# Designing a minibinder for a DUF4177 domain-containing protein

The target is a bacterial DUF4177 domain-containing protein.

Target sequence: MSNQRFEYASVEWLWDSSNLRCNLPNGEEFTRTGTYGEVVTMLTELGSEGWEVASCVANSNWLYWTLKRVIY

Starting binder sequence: SEYRKYRAIIRDKKTGEELDVTIKALLRKESEDIFIIEEASLSKKGKEEDLPLLHVEIGDEEIEDFLRNFFKQVAEDKIGKVTVELERLN

This is the structural model for those sequences.
Amino acid sequence: MSNQRFEYASVEWLWDSSNLRCNLPNGEEFTRTGTYGEVVTMLTELGSEGWEVASCVANSNWLYWTLKRVIY
Amino acid sequence: SEYRKYRAIIRDKKTGEELDVTIKALLRKESEDIFIIEEASLSKKGKEEDLPLLHVEIGDEEIEDFLRNFFKQVAEDKIGKVTVELERLN
């Protein structure tokens, strides 16, 4: 079994403000306003860069994805 | 129960007419207060497609409002302005 190192990111969606917030390694952060379809687009783009969803938690007002990526 | 089922009745916002569109979700109980949304699908004129809502963890108290938000957005992306009536099936 090999020891793998990971880096982490998060994506957050808020229903009442229609706001997407993404946090990347090194403190990078950006926001985007739109529809839930833009969340799917964002997750797909991150996936193409090697990011994998580790978990998704929701409440009535938001969803929060934790993503991880192997560091080579 | 080990699972919970919901469906949405979709109505045209302008006319109030019930549309021939149904959205369903299946949730599995993970613990006393936590559910996992395992499946969601949309059926229109007897054709069914899966919706991209993968293994979302949610608290019992949050399920219904979450599903209303999600189902409304999915329906409006395909149909236009609607209202959503959520019904628990079990």

Every structure and binding outcome described here is a computational prediction, not a measurement.

## Strand 5 and helix 1 of the binder

Problem: How does the starting binder respond to I58V in strand 5 together with F70I in helix 1?

Solution: The mutant underperforms in silico, so the starting design remains the current lead. In that design, I58 rests against target A58 and N59, and F70 against target W15 and Y36. Both changes shrink a hydrophobic side chain and may loosen the fit, but the mutant cannot be placed reliably, and neither change can be blamed alone.

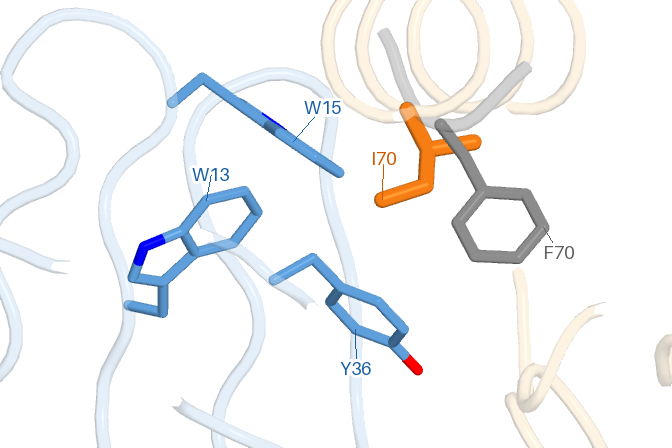
F70I near target W13, W15 and Y36, with the old side chain in gray, the new one in orange and target residues in blue. In every panel, a dashed line is a polar contact in that particular model; the discussion ignores those that don't recur across predictions.

Problem: What happens when helix 1 takes both E62R and F66M?

Solution: Predicted binding is sharply reduced, and the pair is dropped. In the current lead, E62 hydrogen-bonds to the side chain and backbone of target S60, while F66 sits among target W15, A58 and L63. The mutant's position is uncertain. Arginine cannot accept hydrogen bonds as glutamate does, and methionine lacks an aromatic face, so either could contribute.

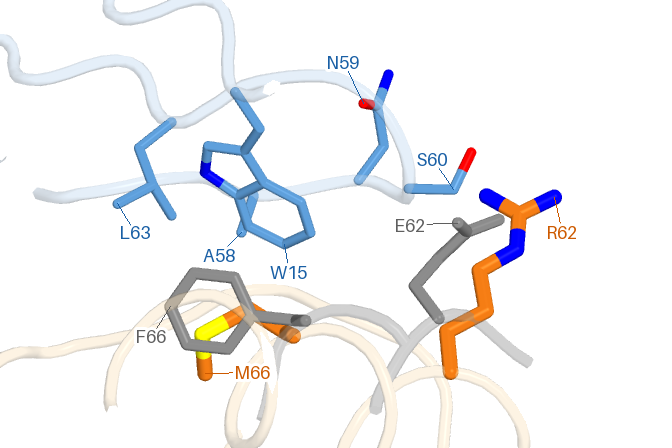
F66M and E62R with target W15, A58, N59, S60 and L63.

Problem: What do L53V, in a binder loop, and V56Y, in strand 5, do together?

Solution: They bring a large predicted loss and are discarded. L53 only grazes target Y36, whereas V56 fits against target C56 and L63. Tyrosine may be too bulky for the valine's place, though this is an inference: the mutant has no dependable docked model, and the loop changes too.

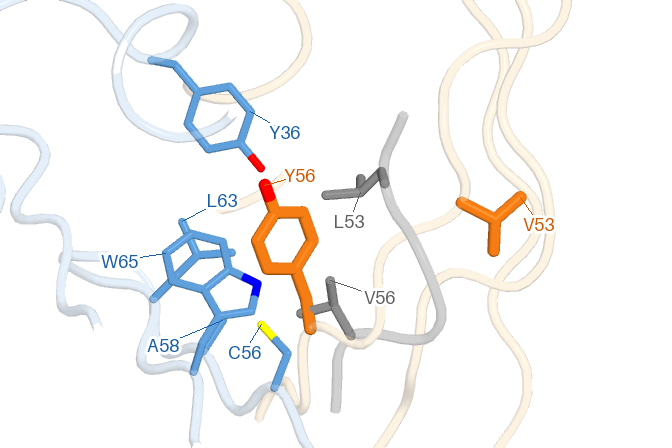
V56Y and L53V laid onto the earlier design's pose, near target Y36, C56, A58, L63 and W65.

Problem: How does the binder fare with L26K in strand 2 and E57T in strand 5?

Solution: Predicted binding is essentially unchanged, and the current lead stays. Binder position 26 makes no lasting target contact with either residue. T57 keeps the backbone hydrogen bonds that E57 makes to target C56 and A58, as suits strand pairing through main-chain atoms. It also touches target V57, while binder Q73 loses its hydrogen bond to the backbone of target Y36.

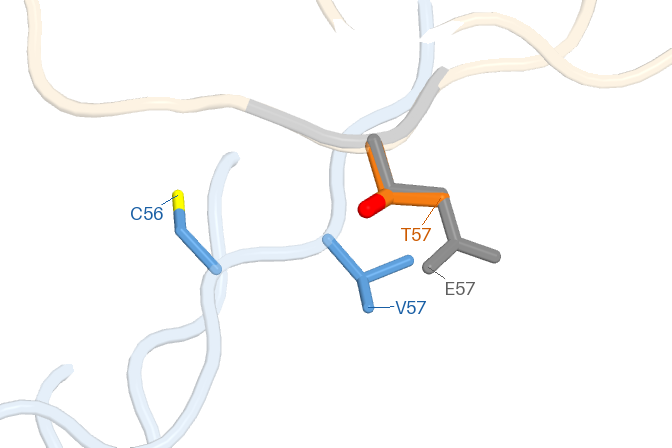
E57T beside target C56 and V57.

Problem: What if E57T comes with Q73H in helix 1?

Solution: This mutant outperforms the starting design in silico and becomes the current lead. T57 again keeps the strand pairing and adds contact with target V57. Q73 touches target W15, T35 and Y36 and bonds to the Y36 backbone, whereas H73 in this model leans only on W15. A histidine ring may suit the tryptophan surface, and the previous neutral result points toward Q73H without isolating it.

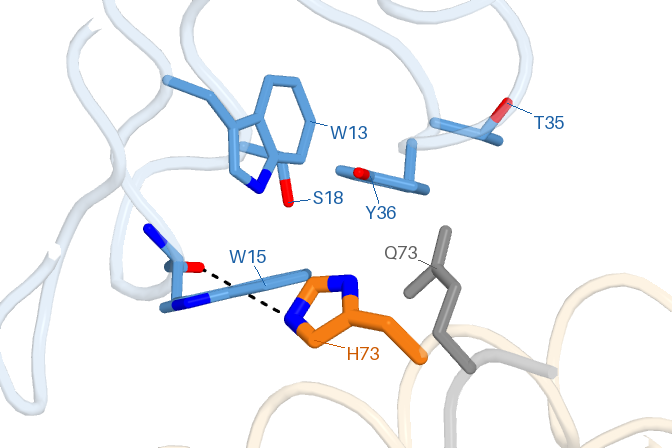
Q73H among target W13, W15, S18, T35 and Y36.

## Along helix 1

Problem: With T57 and H73 in place, what is the effect of D77L, a helical turn beyond H73?

Solution: The change is predicted to be helpful and is carried forward. D77 hardly reaches target T35, but L77 settles against it, plausibly because leucine suits threonine's methyl group better than a charged carboxylate does. Elsewhere, binder H73 gains contact with target T35, and binder I58 regains contact with target N59.

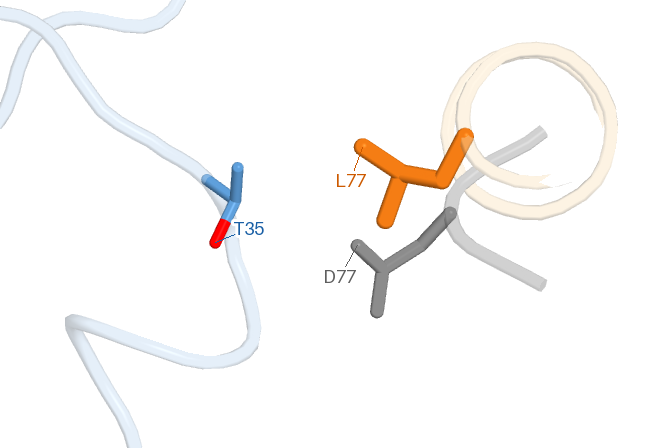
D77L next to target T35.

Problem: What follows from combining D60E and N69S, both in helix 1?

Solution: The modelled interaction gets weaker, so neither is kept. Binder position 60 has no consistent target contact before or after. S69, like N69, touches target W15 and hydrogen-bonds to the backbone of target S60. Binder F66 does lose contact with target S60, but the contacts at the changed positions do not explain the result.

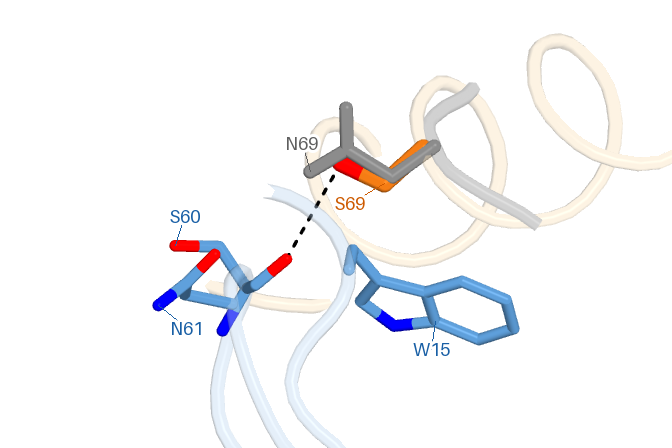
N69S with target W15, S60 and N61.

Problem: What does H73Q, a return to the starting residue, do on its own?

Solution: It causes a large predicted loss, and histidine stays. In the current lead, H73 now lies against target W13, W15 and T35 and hydrogen-bonds to the backbone of target Y36. With glutamine, the binder finds no convincing placement. Since glutamine makes that same bond in the starting design, histidine's advantage probably comes from its ring fitting against the tryptophans.

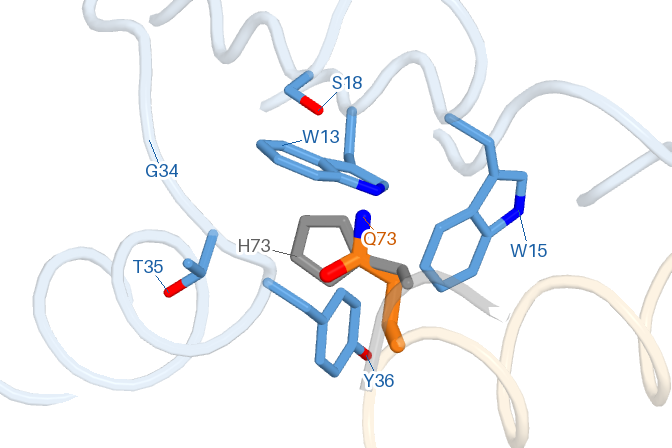
H73Q near target W13, W15, T35 and Y36.

## Around target C56 to S60

Problem: How does the current lead respond to I58Q in strand 5?

Solution: The mutant underperforms badly in silico and is set aside. I58 covers target A58 and N59 beside the paired backbones, while the contacts of Q58 cannot be assigned with confidence. Isoleucine is hydrophobic and favors strands, and a flexible, polar glutamine may give up both benefits.

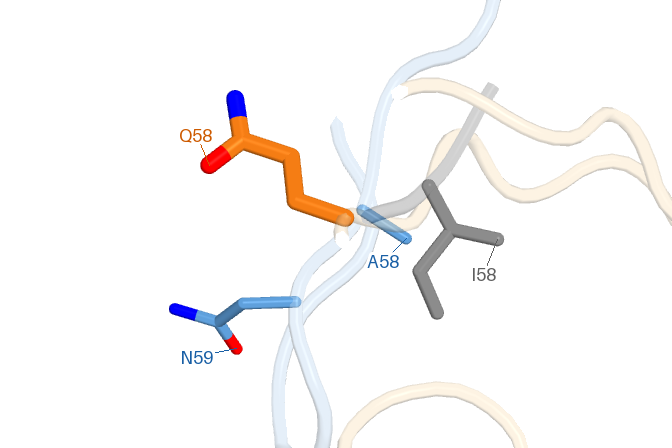
I58Q laid onto the earlier design's pose, beside target A58 and N59.

Problem: What is the result of F66Q in helix 1?

Solution: The modelled interaction gets much weaker, so F66 is retained. Its ring spans target W15, A58, S60 and L63, a largely nonpolar patch. No trustworthy complex emerges for the mutant. A polar amide is probably a poor cover for this surface, and the earlier mutant containing F66M is consistent with a preference for the ring.

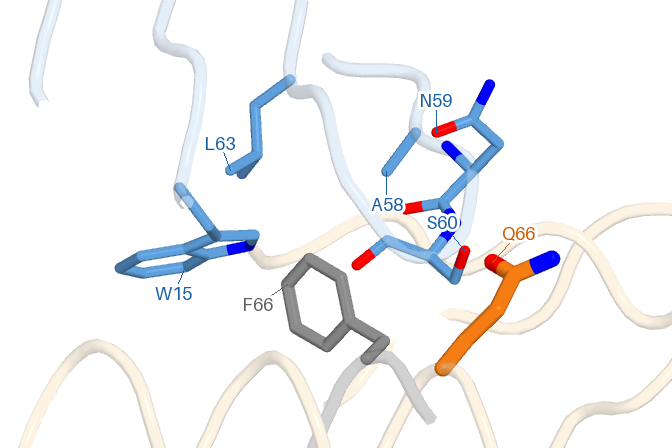
F66Q laid onto the earlier design's pose, with target W15, A58, N59, S60 and L63.

Problem: Where does E62K, early in helix 1, leave the design?

Solution: Predicted binding is greatly reduced, and the change is rejected. E62 touches target N59 and hydrogen-bonds to the backbone and side chain of target S60. How the mutant would dock is unclear. Lysine, like the arginine tried earlier, has a positive side chain that donates hydrogen bonds, which suggests that this target loop prefers an acceptor.

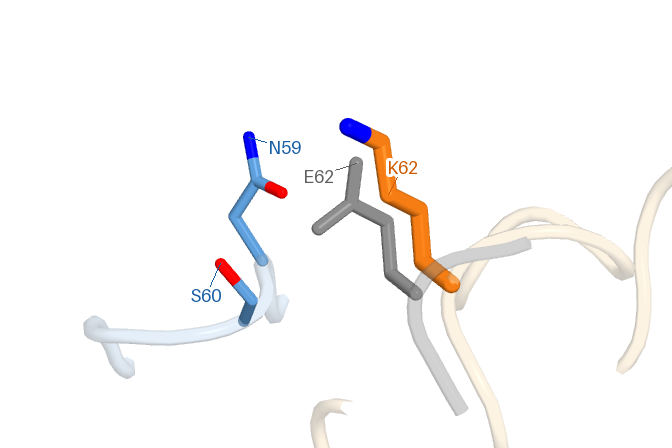
E62K near target N59 and S60.

Problem: What does H55N in strand 5 do?

Solution: It gives a predicted gain and joins the current lead. Histidine and asparagine both merely brush target C56, so the contacts do not account for the difference.

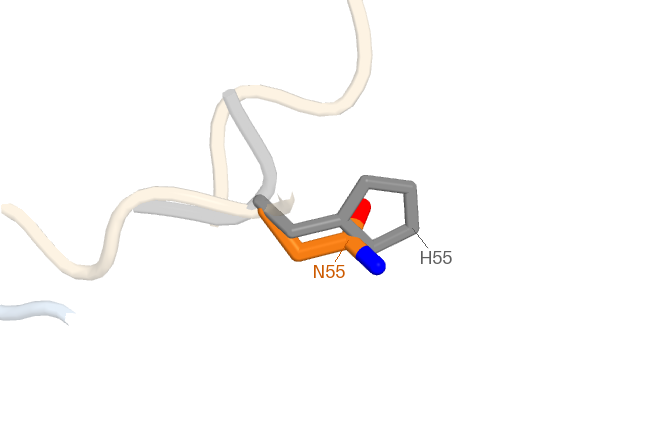
H55N, with no target residue close enough to be drawn.

Problem: How do E62I and F70V in helix 1 fare as a pair?

Solution: Together they are predicted to be harmful and are not adopted. I62 still touches target N59 but cannot make glutamate's hydrogen bonds to target S60. V70 keeps contact with target W15 but, unlike F70, falls short of target Y36. Binder L51 and the backbone of binder P52 newly engage Y36, apparently without making up the deficit. Either change could be responsible.

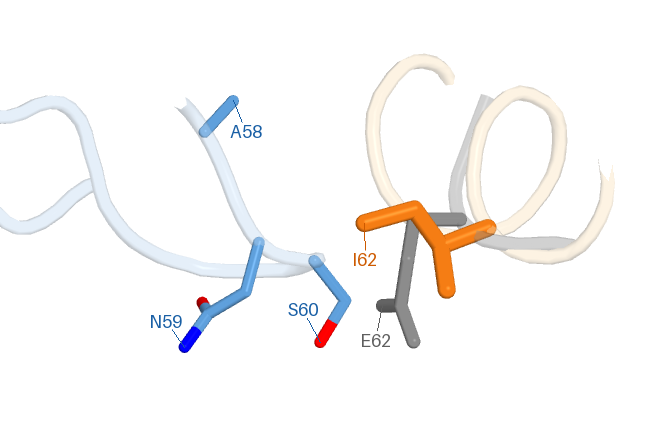
E62I with target A58, N59 and S60.

## Target Y36 and the edges of the interface

Problem: What comes of D33G, in a binder loop, combined with V74M in helix 1?

Solution: Predicted binding is improved, and both changes enter the current lead. Binder position 33 has no stable target contact either way. Nor does V74, but the longer M74 reaches target Y36, and methionine generally sits well against aromatic rings. The backbone of binder P52 also gains a hydrogen bond to Y36, while binder V56 loses contact with target A58. V74M looks the likelier cause, but it is not tested alone.

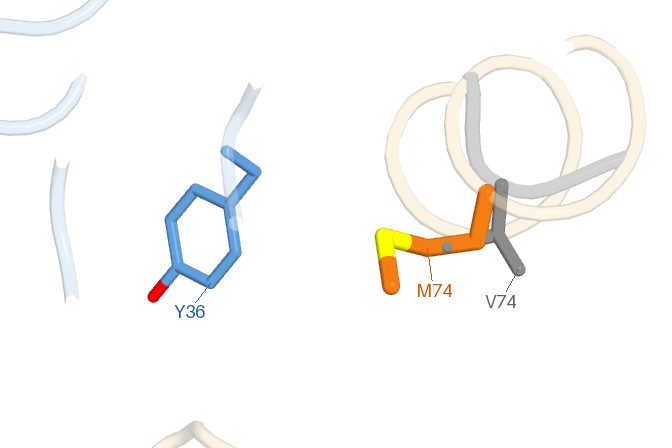
V74M beside target Y36.

Problem: What happens with N55F in strand 5?

Solution: The result is a large predicted loss, so N55 stays. F55 skims target C56 just as N55 does, leaving the outcome unexplained by contacts. Asparagine fares better here than either histidine or phenylalanine, which may reflect a preference for a small polar residue.

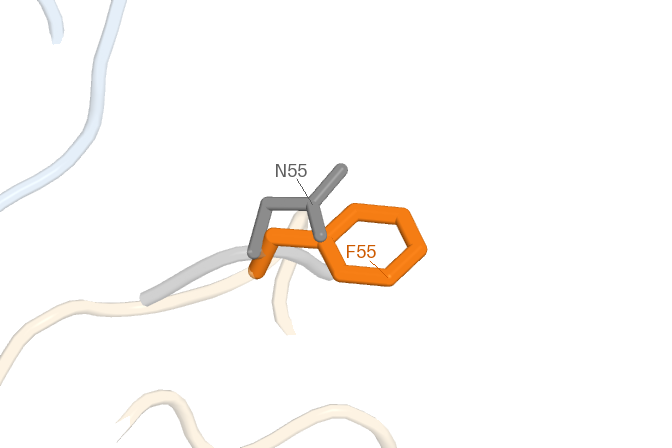
N55F, with no target residue near enough to be shown.

Problem: How does the binder respond to H73G in helix 1?

Solution: Predicted binding is strongly reduced, and the current lead stands. Glycine gives up histidine's contacts with target W13 and T35 and its hydrogen bond to the backbone of target Y36, and only just meets target W15. Binder F66 loses contact with W15 as well. Removing the ring probably leaves this surface uncovered, and glycine may also destabilize the helix.

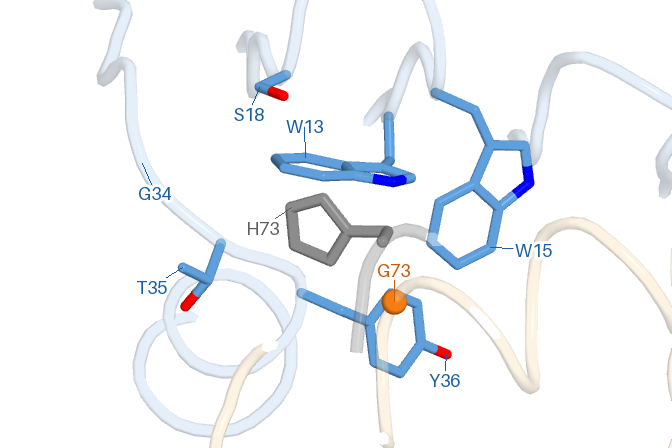
H73G among target W13, W15, T35 and Y36.

Problem: What is the effect of L53F, in the loop before strand 5?

Solution: The mutant underperforms in silico and is not kept. L53 makes marginal contact with target Y36, and F53 holds no steady contact at all. Binder P52 loses both its hydrogen bond and its packing with Y36, and binder M74 also parts from that tyrosine. The larger ring may shift the loop and disturb these neighbors.

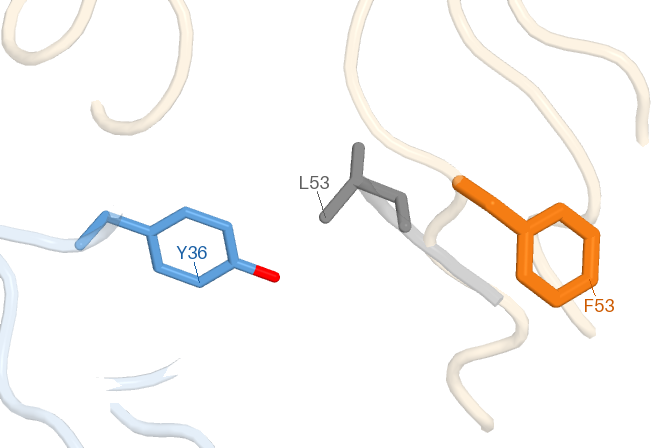
L53F near target Y36.

Problem: What do I58N in strand 5 and H73F in helix 1 do in combination?

Solution: The pair is predicted to be very harmful and is discarded. In the current lead, I58 meets target A58 and N59, while H73 meets target W13, W15 and T35 and bonds to the Y36 backbone. The mutant's placement is too uncertain to read new contacts. A polar residue at binder position 58 echoes I58Q, and phenylalanine's ring cannot hydrogen-bond as histidine's does, so both may contribute.

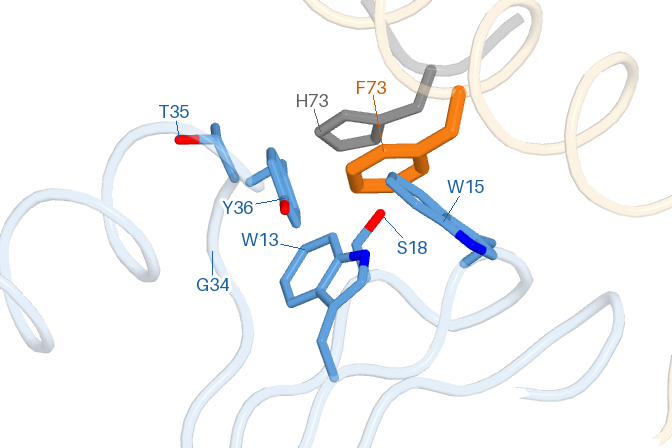
H73F laid onto the earlier design's pose, with target W13, W15, T35 and Y36.

## The whole interface

The best design overall carries D33G, H55N, E57T, Q73H, V74M and D77L. It far outperforms the starting design in silico, and its interface is predicted with confidence.

Final binder sequence: SEYRKYRAIIRDKKTGEELDVTIKALLRKESEGIFIIEEASLSKKGKEEDLPLLNVTIGDEEIEDFLRNFFKHMAELKIGKVTVELERLN

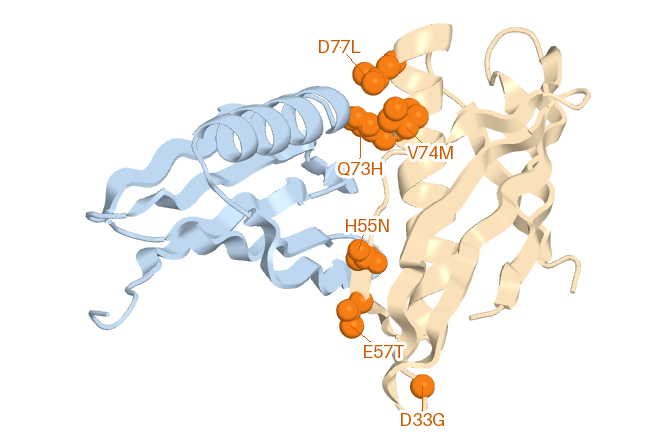
The final complex, with the target in pale blue, the binder in pale orange and side chains that differ from the start as orange spheres.

The predictions favor a binder strand that pairs with the backbone of target C56 and A58. Binder position 57 does this with either glutamate or threonine, flanked by the branched hydrophobic residues V56 and I58. A small polar residue is preferred at binder position 55, for reasons the contacts leave open.

On the binder helix, they favor aromatic F66 and F70 around target W15, and histidine at 73, which offers a ring to target W13 and W15 and a hydrogen bond to the Y36 backbone. Binder E62 and N69 supply hydrogen bonds to target S60. Nonpolar M74 and L77 extend the helix's reach to target Y36 and T35, while binder P52 engages Y36 from the loop.

The models argue against glutamine at binder positions 58 and 66, positive charge at 62, glycine or glutamine at 73, and phenylalanine at 53 or 55. Tyrosine at 56 and smaller side chains at 70 also look unfavorable, though that evidence comes only from paired changes.